# Design review: a helical minibinder for a DUF4251 domain-containing protein

The binder covers a largely helical surface of a DUF4251 domain-containing protein from Bacteroidota, where tyrosines and leucines lie among polar side chains and flanking loops. The starting design has 94 residues and meets this surface with two helices. All structures here are modeled, so every effect on binding is a prediction rather than a measurement.

Target sequence: MKKYLFIVALFCLGASANAQSITFYDLTNLTNLSEGQARTYLVLGRVFKHQYIEEKNGMQIEHFRTISPSVAEQTVTIGESKTLGNGAVLRSVTYTTRSPKHMLNLIAQTRGSHLILKFQGADADNNIYVFDNDFYHVKMYISTTENKGSVVIEQKEYVPY

Starting binder: DEERRRRFLRRIRLFLVRILKFLPRFMEYVERYYQEREEEIRRRGDGEESREELRRLRRRMRRFRRRYRRVMIRILIRVQVVLDLEEEEERRRQ

Each round edits the parent, meaning the best binder so far.

## 1. E31R and E86D

On binder helix 1, E31 hydrogen-bonds to target H114 and rests against it and F135. On helix 2, E86 forms a salt bridge with target R46. With both edits applied, predicted binding is greatly reduced.

No reliable pose emerges. Reversing the charge beside target H114 or shortening the acid that reaches R46 could be responsible.

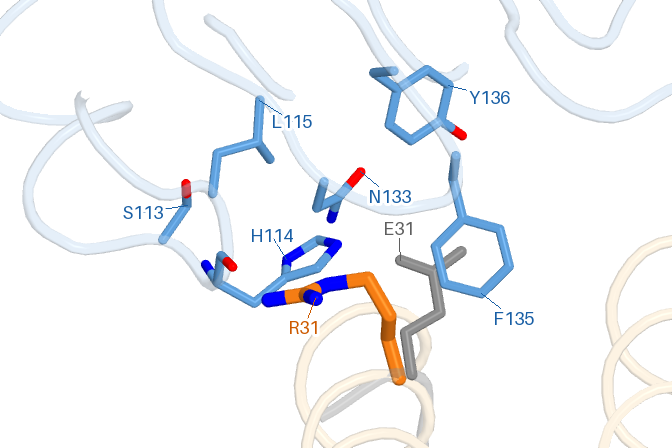
E31R laid onto the parent's pose near target H114, F135 and Y136, with the old side chain gray, the new one orange and target residues blue. Dashes in these pictures mark polar contacts in a single prediction; some don't hold up in repeat predictions, and the text doesn't count them.

## 2. R13M, E31R and Q35N

Binder R13 hydrogen-bonds to the backbone of target L44, close to the like-charged R46. Binder E31 bonds to target H114, while Q35 grazes target H114, N133 and D134. The computed verdict on these edits is a large loss.

The binder again has no dependable placement. E31R is common to both losses, which makes it a suspect without isolating it.

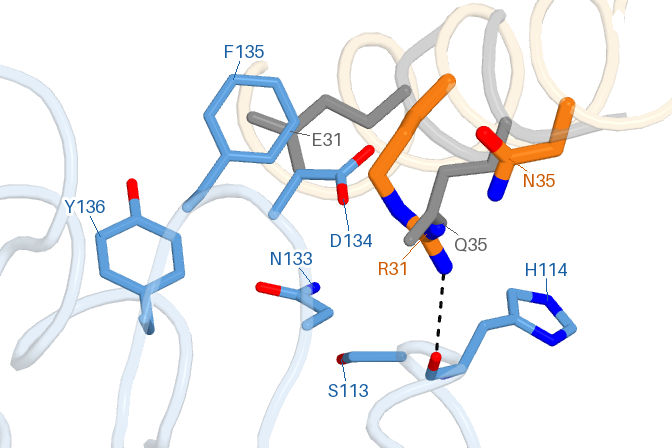
E31R and Q35N beside target H114, N133, D134 and F135.

## 3. R25Y, E31T and L83K

Binder R25 lies against target Y25, E31 against target H114 and F135, and L83 against target L44. Relative to the parent, these edits leave the predicted association about the same, and they are not kept.

The new tyrosine still meets target Y25. Threonine keeps the packing at position 31 without the hydrogen bond, and lysine only brushes target V43. Neither that bond nor the leucine contact appears essential.

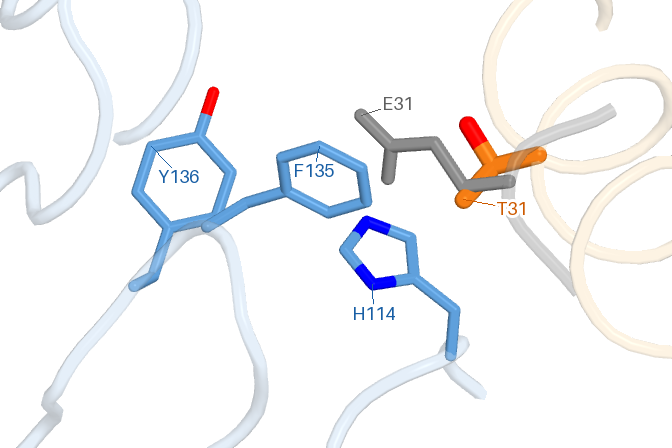
E31T with target H114, F135 and Y136.

## 4. K21L and R66F

Binder K21 forms a salt bridge with target D26, while R66 on helix 2 has no steady partner. Here is what the pair does to this binder: it sharply lowers predicted affinity.

The pose is uncertain. Leucine cannot pair with an aspartate's charge, a plausible cost, although the added phenylalanine may also matter.

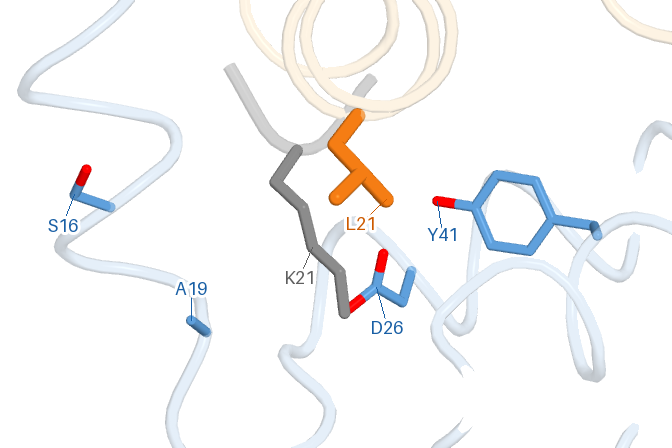
K21L near target D26 and Y41.

## 5. L20A and R65K

Binder L20 contacts target Y41 and makes a backbone hydrogen bond to N29. On helix 2, R65 leans on target F135. With these edits included, the binder is expected to outbind the parent by a wide margin, and both carry forward.

Binder A20 only skims target Y41 and L44, K65 stays against target F135, and Q35 gains a hydrogen bond to the target H114 backbone. A smaller residue at 20 may let the helices settle better, but neither edit is tested alone.

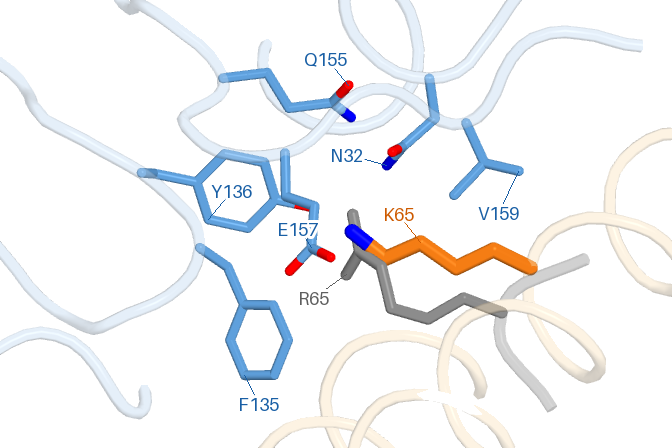
R65K among target F135, E157 and V159.

## 6. Y68W and R69K

On helix 2, Y68 hydrogen-bonds to target N29. Its neighbor R69 bonds to the backbones of target N32 and V159 and touches Y161. With both edits applied, modeled binding is enhanced, and this becomes the parent.

Tryptophan makes only glancing contact with target N29, and lysine retains target N32 and Y161. Elsewhere, binder R13 gains a hydrogen bond to the target L44 backbone, and E28 gains one to target H114. The local contacts do not explain the improvement, which may be indirect.

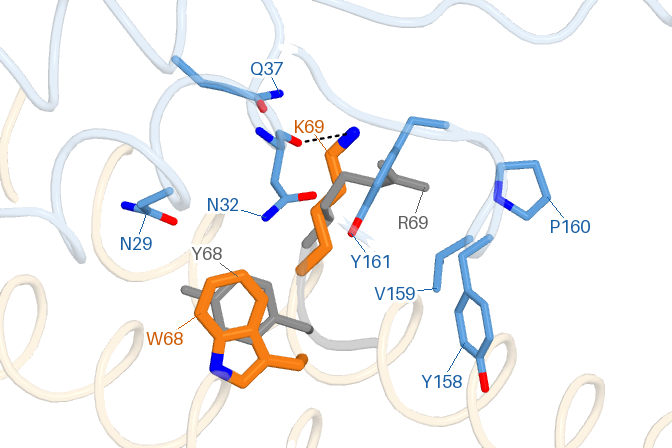
Y68W and R69K with target N29, N32, V159 and Y161.

## 7. P24A and R32K

On helix 1, P24 sits against target Y25 and N29, while R32 bonds to the target G112 backbone and contacts H114. The predicted verdict is neutral, so the parent stays.

Alanine keeps only target N29, and lysine only target H114. New contacts elsewhere, including a salt bridge from binder R62 to target E157, may offset the losses.

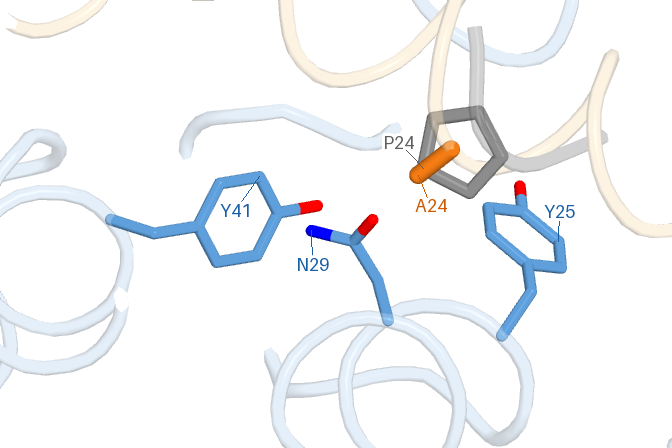
P24A beside target Y25, N29 and Y41.

## 8. F22W, E31Q and M61L

Binder F22 touches target F11. Binder E31 hydrogen-bonds to target H114 and Y136 and contacts F135, while M61 lies against target F135 and Y158. Relative to the parent, the edits strengthen the predicted association, and all are kept.

Tryptophan spreads over target V8, A9 and C12, glutamine preserves the bond to H114, and leucine stays on F135. Binder R58 now also meets target F135, and R62 pairs with target E157. Position 31 apparently needs no negative charge, though credit for the gain cannot be divided.

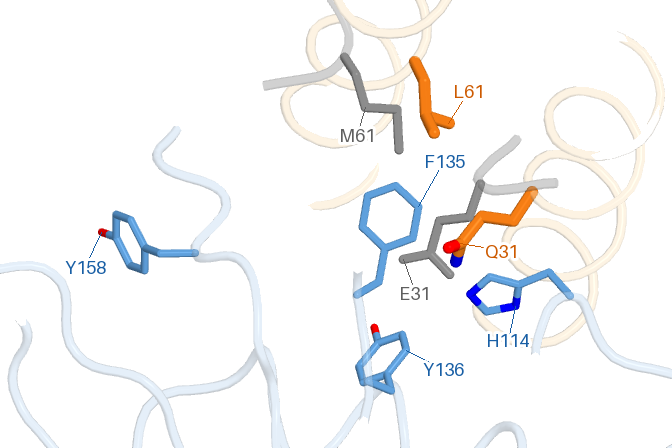
E31Q and M61L with target H114, F135, Y136 and Y158.

## 9. P24R and F26L

Binder P24 nestles against target Y25 and N29, and F26 touches target L5. In the model, these edits lower affinity drastically.

There is no trustworthy pose to inspect. Since alanine is tolerated at 24, arginine may be too large or too charged there, but losing the ring at 26 could contribute.

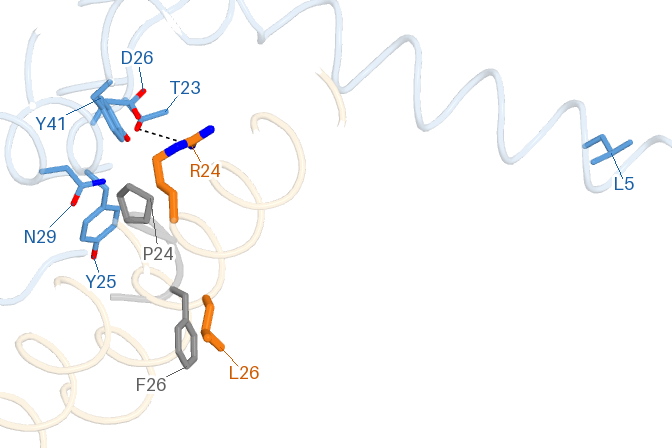
P24R and F26L near target L5, Y25 and N29.

## 10. R13Q, K21Y and E28H

Binder R13 bonds to the target L44 backbone, and K21 pairs with target D26 and touches Y41. Binder E28 lies against target Y25 and S113 and bonds to both the backbone and side chain of H114. With this set included, the binder is expected to fall far short of the parent.

Its placement is unresolved. Altering several polar anchors on helix 1 together probably costs too much. As in round 4, the lysine partner of target D26 is removed.

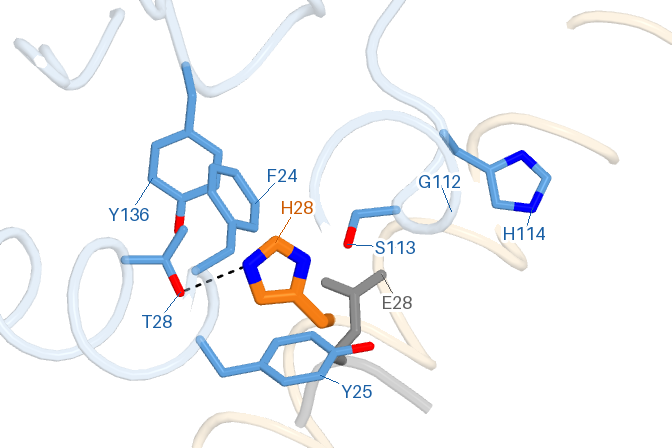
E28H among target Y25, S113 and H114.

## 11. R25Y, Q35R and L76F

Binder R25 contacts target Y25, Q35 contacts target H114, and L76 fits among target L33, Q37, T40 and Y41. With these edits applied, computed binding is much reduced.

No clear pose results. R25Y is tolerated in round 3, so the likelier causes are a rigid ring crowding the leucine's site or an arginine beside target H114.

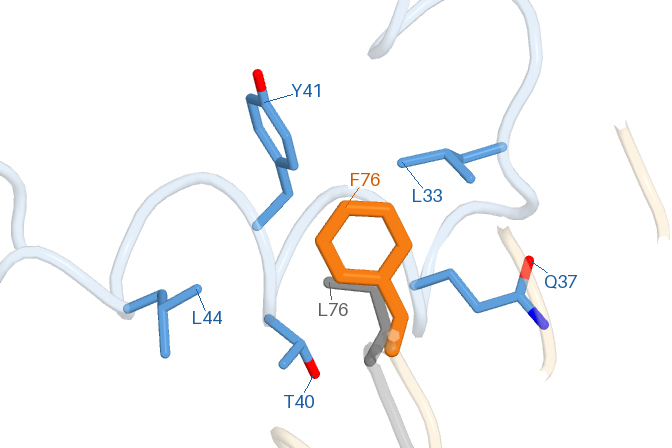
L76F with target L33, Q37, T40 and Y41.

## 12. R32K and V79G

Binder R32 bonds to the target G112 backbone and touches S113 and H114. On helix 2, V79 rests on target T40 and L44. The computed verdict is a gain, and both edits carry forward.

Lysine keeps those contacts and also lies against target G112, while glycine scarcely reaches the target. Binder R13 and A20 gain packing against target L44 and Y41, respectively. R32K brings no gain alongside P24A in round 7, so removing bulk at 79 may help, although the parents differ.

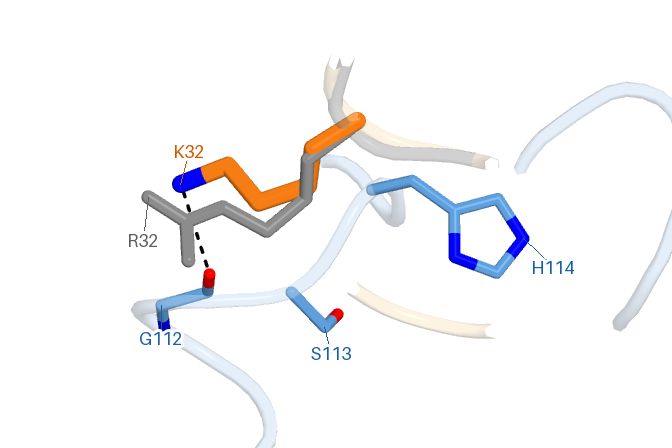
R32K beside target G112, S113 and H114.

## 13. Q31A and M72P

Binder Q31 leans on target H114, and M72 on target Y41. The effect of these edits is a steep drop in predicted affinity.

The binder cannot be placed with confidence. Proline lacks the backbone hydrogen that a helix needs and probably disrupts helix 2, though trimming Q31 may add to the loss.

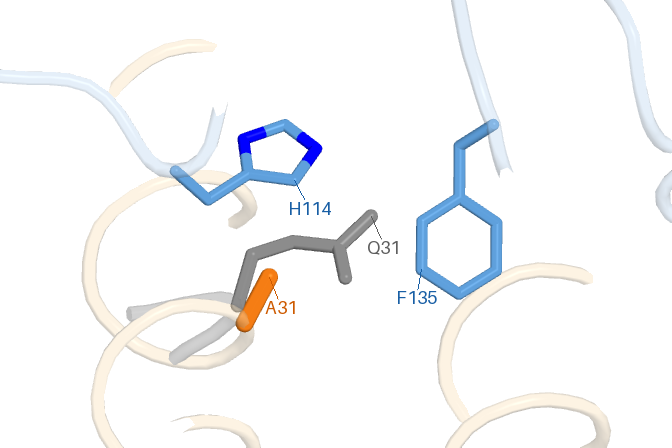
Q31A laid onto the parent's pose, with target H114 and F135.

## 14. P24A and E28L

Binder P24 touches target Y25 and N29, while E28 hydrogen-bonds to target H114 and contacts Y25 and S113. Relative to the parent, the pair leaves the modeled association essentially unaltered and is not adopted.

The pose shifts. Alanine keeps both of proline's partners, and leucine meets target F24, Y25, S113 and Y136. Binder Q31 moves from target H114 to F135 and Y136. Nonpolar packing seems able to compensate for the glutamate's hydrogen bonds.

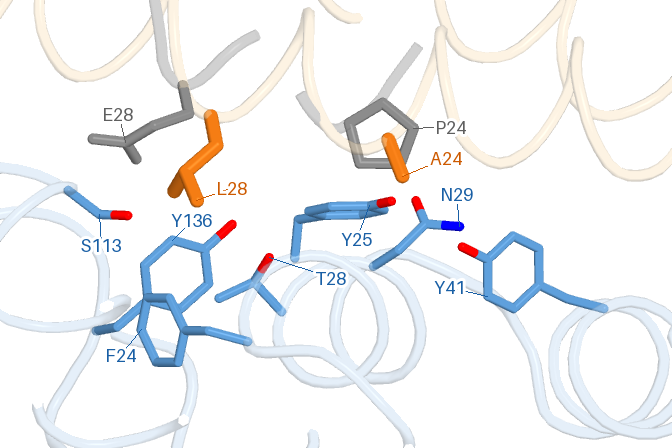
P24A and E28L among target F24, Y25, N29 and Y136.

## 15. A20T and L76M

Binder A20 and L76 both contact target Y41, and the leucine also reaches target L33, Q37 and T40. As long as both edits are included, the binder is predicted to underperform the parent, so neither is kept.

Threonine still touches target Y41, but methionine misses L33, and binder Q35 loses its bond to the target H114 backbone. A branched residue at 20 or a more flexible one at 76 may fit less snugly.

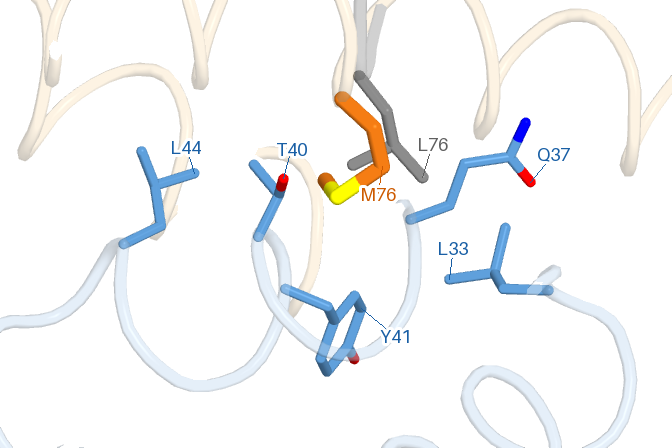
L76M with target L33, Q37, T40 and Y41.

## The resulting design

The best design comes from round 12 and carries L20A, F22W, E31Q, R32K, M61L, R65K, Y68W, R69K and V79G. It is predicted to bind far better than the start, with a confidently modeled interface.

Final binder: DEERRRRFLRRIRLFLVRIAKWLPRFMEYVQKYYQEREEEIRRRGDGEESREELRRLRRRLRRFKRRWKRVMIRILIRGQVVLDLEEEEERRRQ

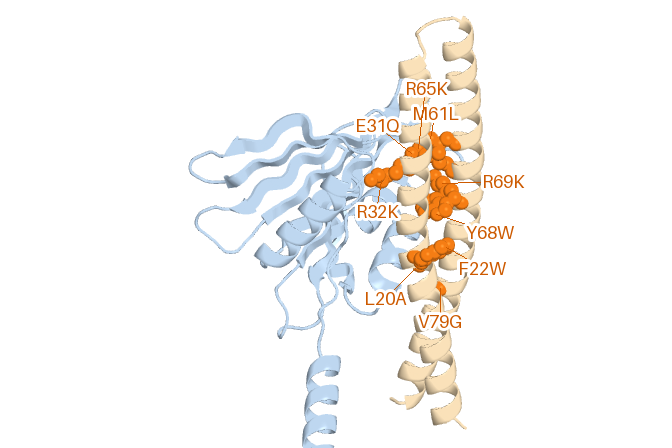
The final complex, with the target pale blue, the binder pale orange and side chains that differ from the start as orange spheres.

## What this target wants

Because the edits come in groups, these preferences are inferences. On binder helix 1, the predictions favor alanine at 20 against target Y41, lysine at 21 opposite target D26, and a compact proline or alanine at 24. Binder E28, Q31, K32 and Q35 form a polar face against target G112 through H114, although leucine at 28 is tolerated in a shifted pose.

On helix 2, they favor M72 and L76 as nonpolar partners for the surface around target Y41, with little bulk needed at 79. At one end of the interface, binder R13 holds the target L44 backbone and E86 pairs with target R46. At the other, binder R58 and R62 pair with target D134 and E157.

The predictions argue against arginine at binder positions 24 or 31, removing the charge at 21, enlarging A20, replacing L76 with phenylalanine or methionine, and placing proline in the middle of helix 2.